# Side-chain changes in a nanobody against a putative restriction endonuclease domain

This site asks a binder to handle charged and nonpolar groups side by side: a helix mixes glutamates with threonine and leucine, strands present valine and aromatic rings, and an N-terminal loop carries arginines. The target is a putative restriction endonuclease domain-containing protein from unclassified Bacteroidota, and the sequence may be one domain of it.

Target sequence: MSTAVAPRRTTVEEYLTLDAEADEVRYEYLDGRVWALAGATPPHNLVKDNVRTELHTRIRPRECRSFTSDQRVKLADGRYVYPDVVVVCGPPEYTDESPPSLVNPKLLVEVTSESTSDRDHEDKLDAYLQLDSLQEYWIASPSRVLLTQYVRRGDEWIVRLVRGRGSTVHSDALEIDVPMESMYALVETEEDEDAGETPAEDG

Starting nanobody (VHH, 116 residues): EVKLVESGGGLVQPGGSLRLSCAASGSSLKPIYMGWYRQTPGKQRDLVADISIVGTTEYGDSVKGRFTISRDNTKNTVYLQMNSLKPEDTAVYYCYGDYPGDLVYWGQGTQVTVSS

Here is the predicted structure of the unmutated complex.
Amino acid sequence: MSTAVAPRRTTVEEYLTLDAEADEVRYEYLDGRVWALAGATPPHNLVKDNVRTELHTRIRPRECRSFTSDQRVKLADGRYVYPDVVVVCGPPEYTDESPPSLVNPKLLVEVTSESTSDRDHEDKLDAYLQLDSLQEYWIASPSRVLLTQYVRRGDEWIVRLVRGRGSTVHSDALEIDVPMESMYALVETEEDEDAGETPAEDG
Amino acid sequence: EVKLVESGGGLVQPGGSLRLSCAASGSSLKPIYMGWYRQTPGKQRDLVADISIVGTTEYGDSVKGRFTISRDNTKNTVYLQMNSLKPEDTAVYYCYGDYPGDLVYWGQGTQVTVSS
Repeated sequence: MSTAVAPRRTTVEEYLTLDAEADEVRYEYLDGRVWALAGATPPHNLVKDNVRTELHTRIRPRECRSFTSDQRVKLADGRYVYPDVVVVCGPPEYTDESPPSLVNPKLLVEVTSESTSDRDHEDKLDAYLQLDSLQEYWIASPSRVLLTQYVRRGDEWIVRLVRGRGSTVHSDALEIDVPMESMYALVETEEDEDAGETPAEDG
Repeated sequence: EVKLVESGGGLVQPGGSLRLSCAASGSSLKPIYMGWYRQTPGKQRDLVADISIVGTTEYGDSVKGRFTISRDNTKNTVYLQMNSLKPEDTAVYYCYGDYPGDLVYWGQGTQVTVSS
């Protein structure tokens, strides 16, 4: 440390104030550190929007609701995050803090980037899997037709890899099936480039 | 890019007052902390005062009771009211902003001179 500025640990109150006053940027928080969320690329946004749309239409009969990336979630380890899609079944529960954060999601979805840190993935994954309400966690690739599905089974978690537009994601927790083709509609992926074809538009 | 613009420096007699201001712009991010360090030639920068986004303040020992820091979060602007100035307060005063991700930015500095 060659500067006179002392290292700072940001309090939860400082974080919540920063995040509430933000115009177009969301922040995540853990253990005194704050990160700004990067703007999403078009493929990230398309996959996120497709996933949210497919879930929304299928979960309404289950008395569930979905939120996009504007819903802050507080995890058991004190982490505050904005997952790309959040599903809650039954009454949503929130922290007493101002502004409040959701604490009881049943399903979380993240759309990743190609440059994501392995260490950040492992830490965030561990925090999600410790959240008592969470039954499933989905990790979708924006560049390949690939979804990693974590599914709670009692005291354990099962991991499934779902690949290719011809495959279907089955959610036991939500009792739905979602075609991979629908989640990747209008998204140009590496599989499309290898085949020399542009993804078909969905009518 | 983040830009910090100081104003309010100058020449003042001992016992006088000055008010420094610093406005941050050039980013959609907001600073978590804003404040002031000062530097005399050949020495390291020393903390004068800083203030968090929720109003928590810290002061250097030599300025406590004489200087008051405040901030306007809507304008991303910090102010330093300097009273009872002494010749020892003569320095270049640098505004800084401490942003999410441990990103610290500095202004160009403004000279404060306290002499008879």

Structures and effects on binding are computed, not measured, and reflect how a structure prediction model judges each interface. Numbering runs sequentially along each chain, without an antibody scheme. Each variant is built on and compared with the parent, the best design so far.

## Variant 1: p.Ile32Leu and p.Pro100Asp

With p.Ile32Leu and p.Pro100Asp, predicted binding is much weaker. In the parent, CDR1 Ile32 rests against target Thr10 and Leu18, and CDR3 Pro100 against target Tyr27 and Val34. The variant cannot be placed reliably. Shifted branching, a carboxylate facing nonpolar groups, or both could be responsible, and neither change is kept.

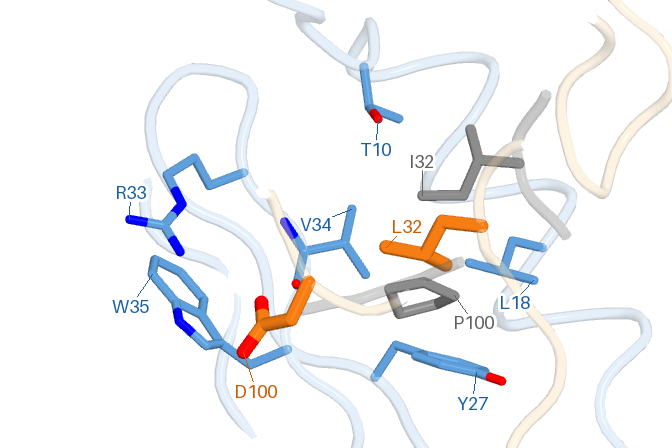
The p.Ile32Leu and p.Pro100Asp changes, old side chains gray and new ones orange, with target Thr10, Leu18, Tyr27 and Val34 in blue. These views use one predicted model apiece and draw its polar contacts as dashes; some don't hold up in repeat predictions, and the text doesn't count them.

## Variant 2: p.Asp50Asn and p.Asp102Tyr

Together, p.Asp50Asn and p.Asp102Tyr give a predicted loss and are dropped. The parent's CDR2 Asp50 forms a salt bridge with target Arg8, while CDR3 Asp102 only grazes target Arg33. Neutral asparagine cannot preserve that bridge, but the new geometry is uncertain and this pair does not separate the two effects.

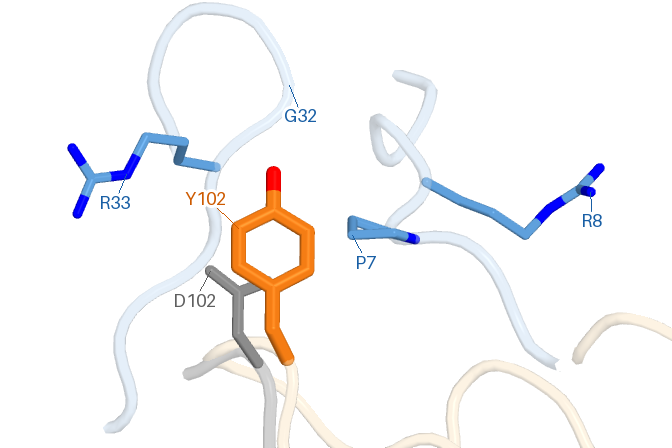
The p.Asp102Tyr change with target Pro7, Arg8 and Arg33.

## Variant 3: p.Ser52Phe

The p.Ser52Phe change leaves predicted binding about the same. This CDR2 residue gives up a hydrogen bond to target Glu14 and lays its ring against Thr10 and Glu14. The binder shifts, gaining a salt bridge from its Asp102 to target Arg33 while some CDR1 contacts disappear. These exchanges may cancel, and serine stays.

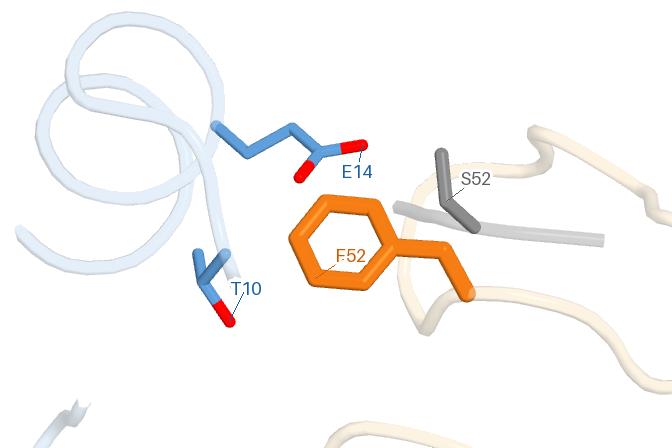
The p.Ser52Phe change with target Thr10 and Glu14.

## Variant 4: p.Ile32Thr

The p.Ile32Thr change is predicted to weaken binding greatly, so isoleucine remains. No dependable model of the complex emerges. Threonine keeps the beta branch but is shorter and more polar, probably a poor match for the hydrocarbon side chain of target Leu18.

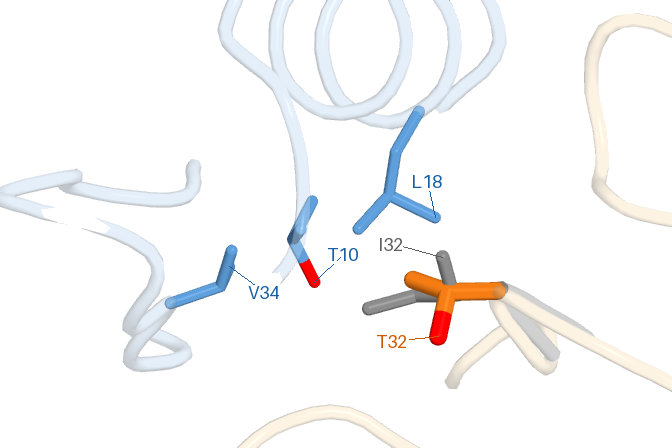
The p.Ile32Thr change with target Thr10, Leu18 and Val34.

## Variant 5: p.Ile32Pro

For p.Ile32Pro, the predicted effect is strongly negative, and the parent stands. The new contacts are unresolved. Proline is nonpolar, but its ring restricts the backbone and probably cannot reach target Thr10 and Leu18 as isoleucine does.

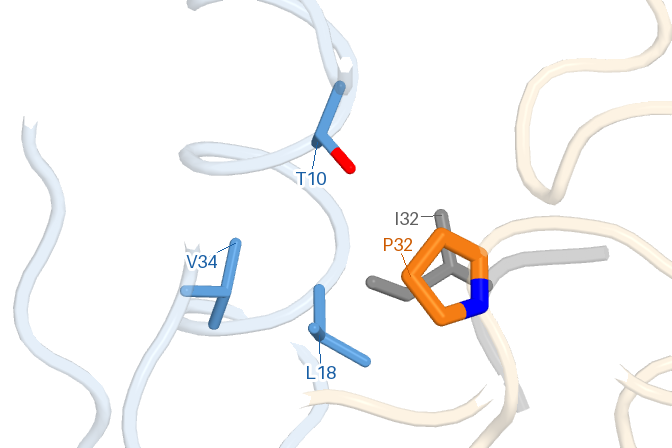
The p.Ile32Pro change with target Thr10, Leu18 and Val34.

## Variant 6: p.Val54Gly

The p.Val54Gly change brings a large predicted loss and is discarded. In the parent, CDR2 Val54 lies across Glu13, Glu14 and Thr17 of the target helix, whereas the variant has no clear placement. Glycine removes the side chain and may also loosen the loop.

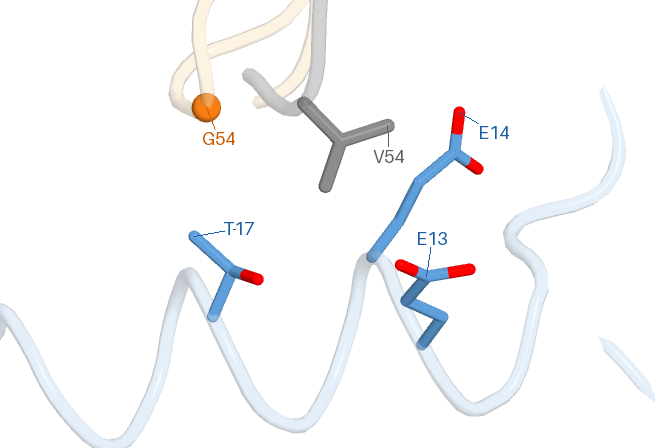
The p.Val54Gly change with target Glu13, Glu14 and Thr17.

## Variant 7: p.Leu29Trp

With p.Leu29Trp, predicted binding is weaker, and leucine is retained. CDR1 Leu29 sits against target Val25 and Tyr27. The rigid indole may be too bulky for that space, although the modelled complex is too uncertain to show a clash.

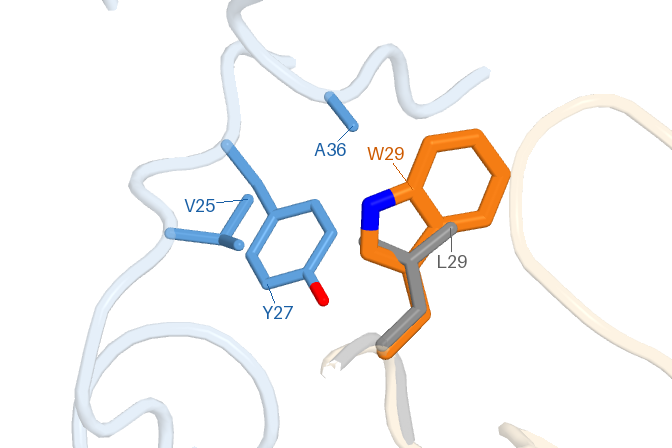
The p.Leu29Trp change with target Val25, Tyr27 and Ala36.

## Variant 8: p.Lys30Arg

The predicted effect of p.Lys30Arg is roughly neutral, so lysine stays. CDR1 Lys30 touches target Glu21, while arginine forms a salt bridge with it and reaches Leu18. Pairing charges costs some of their hydration, which may explain why the new bridge brings no clear benefit.

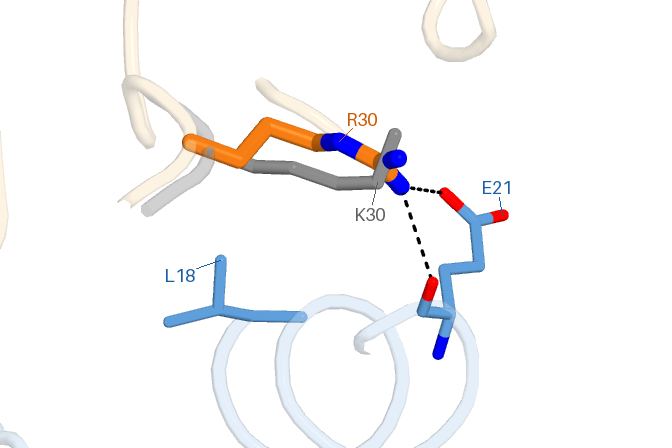
The p.Lys30Arg change with target Leu18 and Glu21.

## Variant 9: p.Pro100Glu

The p.Pro100Glu change is predicted to weaken binding sharply and is not kept. No reliable arrangement replaces the contact of proline with target Tyr27 and Val34. This patch probably suits a compact nonpolar ring better than a carboxylate, and proline may also shape CDR3. The same reading fits the aspartate in variant 1.

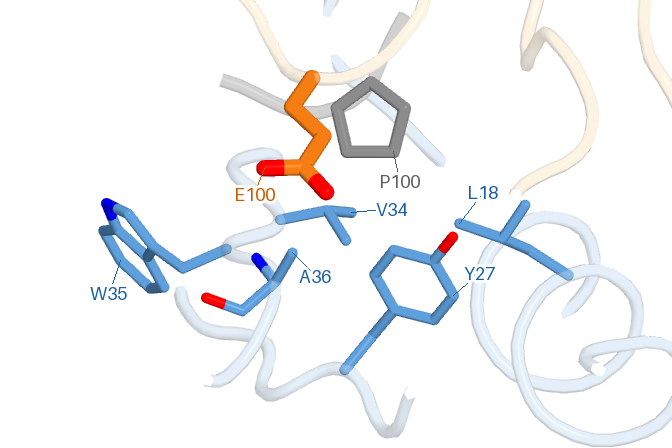
The p.Pro100Glu variant laid onto the parent's pose, with target Tyr27, Val34 and Trp35.

## Variant 10: p.Ser28Asn and p.Leu29Lys

Combining p.Ser28Asn and p.Leu29Lys leaves predicted binding essentially unchanged, and neither is carried forward. In CDR1, Asn28 settles against target Val25, which serine hardly reaches. Binder Lys29 keeps target Tyr27 and exchanges Val25 for Ala36, while binder Asn73 meets target Glu21. Lysine's flexible hydrocarbon stem may stand in for leucine, or the two changes may offset each other.

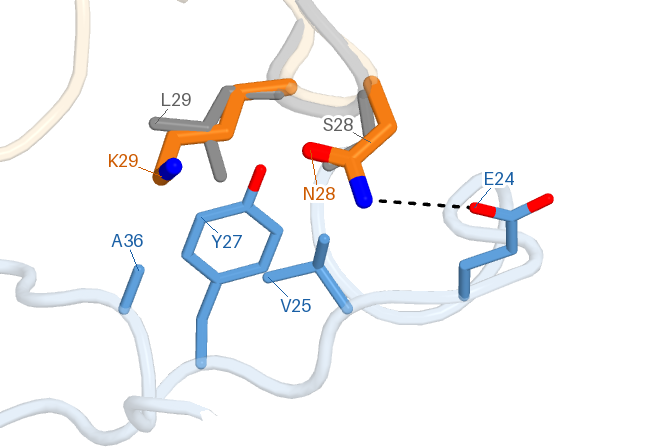
The p.Ser28Asn and p.Leu29Lys changes with target Val25, Tyr27 and Ala36.

## Variant 11: p.Val54Thr

The p.Val54Thr change makes little predicted difference, and valine remains. Threonine holds target Glu14 and Thr17 but loses Glu13, and binder Asp102 gains a salt bridge with target Arg33. Set beside the glycine result, this suggests that a small branched side chain matters more here than strict hydrophobicity.

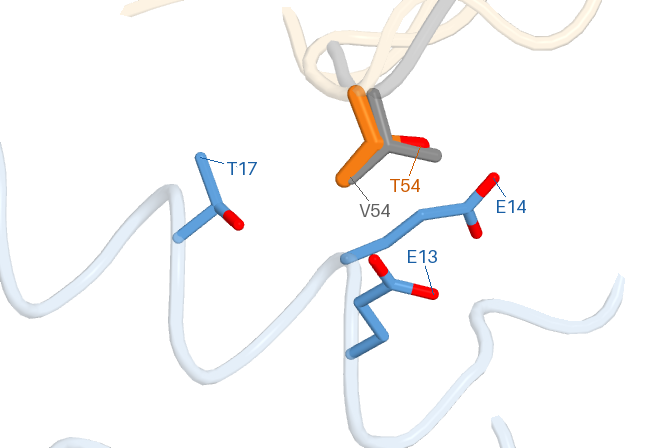
The p.Val54Thr change with target Glu13, Glu14 and Thr17.

## Variant 12: p.Ser28Ile

The p.Ser28Ile change gives a predicted gain, and this variant becomes the parent. Serine only skims target Val25 and Tyr27, whereas isoleucine packs against Val25. Binder Leu29 adds target Ala36, and target Thr10 gains a hydrogen bond from binder Tyr33 while losing binder Ile32. Asparagine also reaches Val25 in variant 10, so the benefit may lie in a better hydrophobic match.

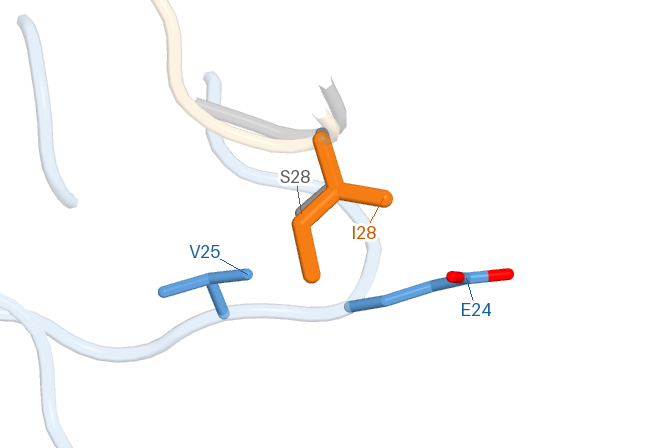
The p.Ser28Ile change with target Glu24 and Val25.

## Variant 13: p.Ile32Trp

With p.Ile32Trp, predicted binding is far weaker, and the change is dropped. In the current parent, Ile32 contacts target Leu18 and Val34, while the variant cannot be positioned with confidence. Tryptophan probably overfills this space. Together with threonine and proline, it points to a requirement for both shape and nonpolar character.

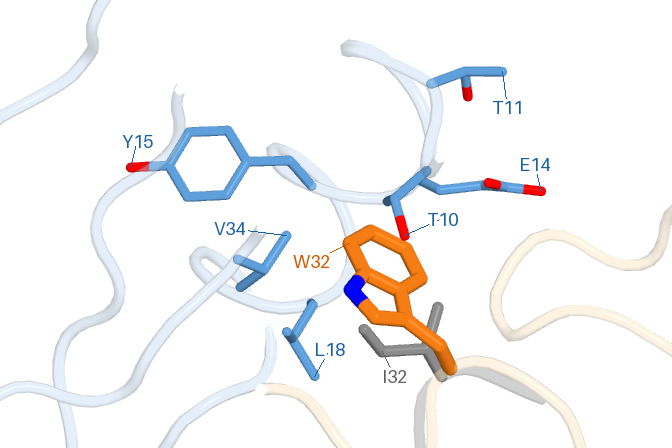
The p.Ile32Trp variant laid onto the parent's pose, with target Thr10, Glu14, Leu18 and Val34.

## Variant 14: p.Tyr33Phe

The p.Tyr33Phe change is predicted to strengthen binding and is carried forward. The CDR1 ring stays against target Arg8 and Glu14 but gives up hydrogen bonds to Thr10 and Glu14. Binder Ile32 regains target Thr10, and binder Glu58 forms a salt bridge with target Arg8. The hydroxyl may cost more in desolvation or crowding than its hydrogen bonds return.

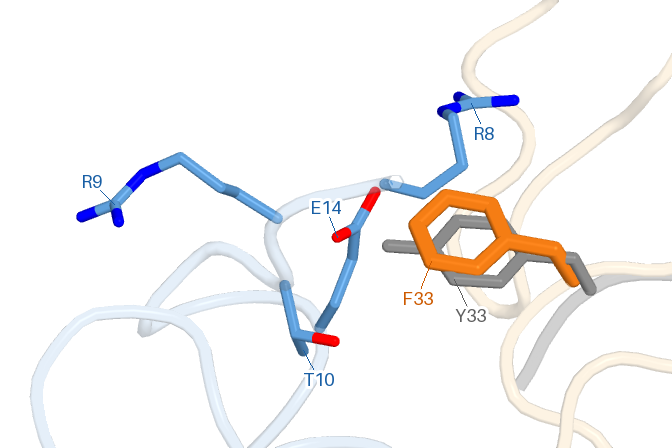
The p.Tyr33Phe change with target Arg8, Thr10 and Glu14.

## Variant 15: p.Ile53Ser

For p.Ile53Ser, the predicted loss is large, so isoleucine stays. CDR2 Ile53 covers Glu14, Thr17 and Leu18 on the target helix, while serine merely brushes Glu14. Binder Ile32 also loses target Leu18, and binder Tyr96 loses target Val5. Nonpolar bulk here appears to help seat the wider interface.

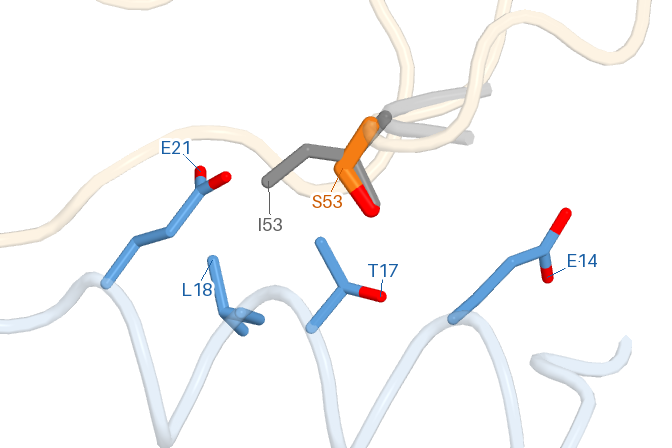
The p.Ile53Ser change with target Glu14, Thr17 and Leu18.

## Variant 16: p.Asp102Tyr

On its own, p.Asp102Tyr has a negative predicted effect and is not adopted. In this parent, Asp102 forms a salt bridge with target Arg33. Tyrosine lies against target Pro7 and Arg33, but that packing apparently does not make up for the lost charge pair.

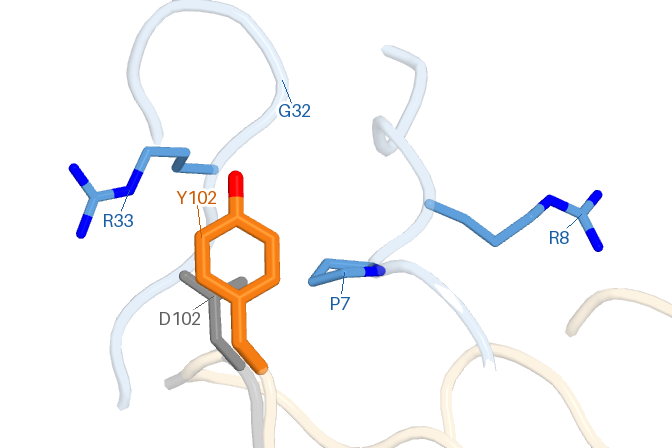
The p.Asp102Tyr change with target Pro7, Arg8 and Arg33.

## Variant 17: p.Tyr96Arg and p.Asp98Phe

With p.Tyr96Arg and p.Asp98Phe in CDR3, predicted binding is stronger, and both are kept. Phe98 packs against target Arg8, which aspartate scarcely touches. Arg96 gives up tyrosine's contact with target Val5 and brings a like charge near Arg8. Binder Tyr37 and Trp106 also leave Val5, and binder Glu58 loses its salt bridge. Aromatic packing on arginine may outweigh these costs, but the contacts do not fully explain the result, and neither change is tested alone.

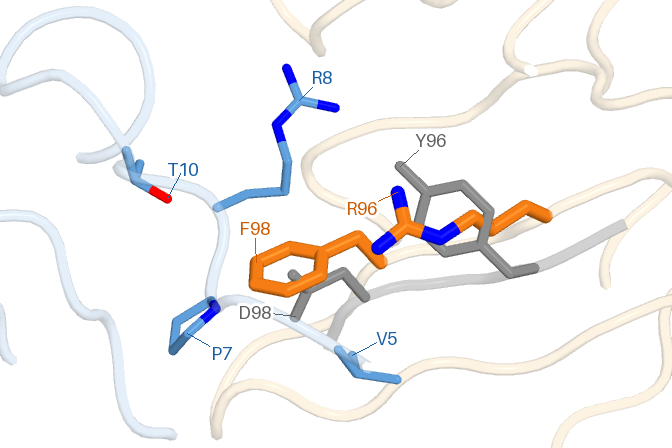
The p.Tyr96Arg and p.Asp98Phe changes with target Val5, Pro7 and Arg8.

## The resulting design and what the target wants

The best design carries p.Ser28Ile, p.Tyr33Phe, p.Tyr96Arg and p.Asp98Phe. Its predicted binding is far stronger than that of the starting nanobody, and its interface is modelled with moderate confidence.

Final sequence: EVKLVESGGGLVQPGGSLRLSCAASGSILKPIFMGWYRQTPGKQRDLVADISIVGTTEYGDSVKGRFTISRDNTKNTVYLQMNSLKPEDTAVYYCRGFYPGDLVYWGQGTQVTVSS

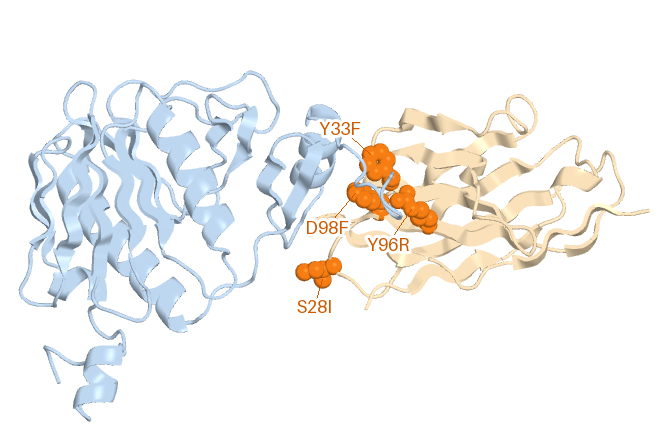
The whole final complex, target pale blue and binder pale orange, with side chains that differ from the start as orange spheres.

The predictions favor a closely fitted nonpolar core: binder Ile32 and Ile53 around target Leu18, valine or threonine at binder position 54 on the helix, and binder Pro100 against target Tyr27 and Val34. Next to that proline, Gly101 makes a backbone hydrogen bond with target Val34, though no variant tests it.

Around this core, they favor binder Ile28 on target Val25, an acid at binder position 102 for target Arg33, and phenylalanine over tyrosine at binder position 33. Target Arg8 also meets binder Asp50 and Phe98, the latter supported only in combination with Arg96.

The predictions argue against threonine, proline or tryptophan at binder position 32, stripping bulk from 53 or 54, an acid at 100, and tryptophan at 29. Binder positions 30 and 52 tolerate the changes tried, where added contacts alone bring no predicted gain.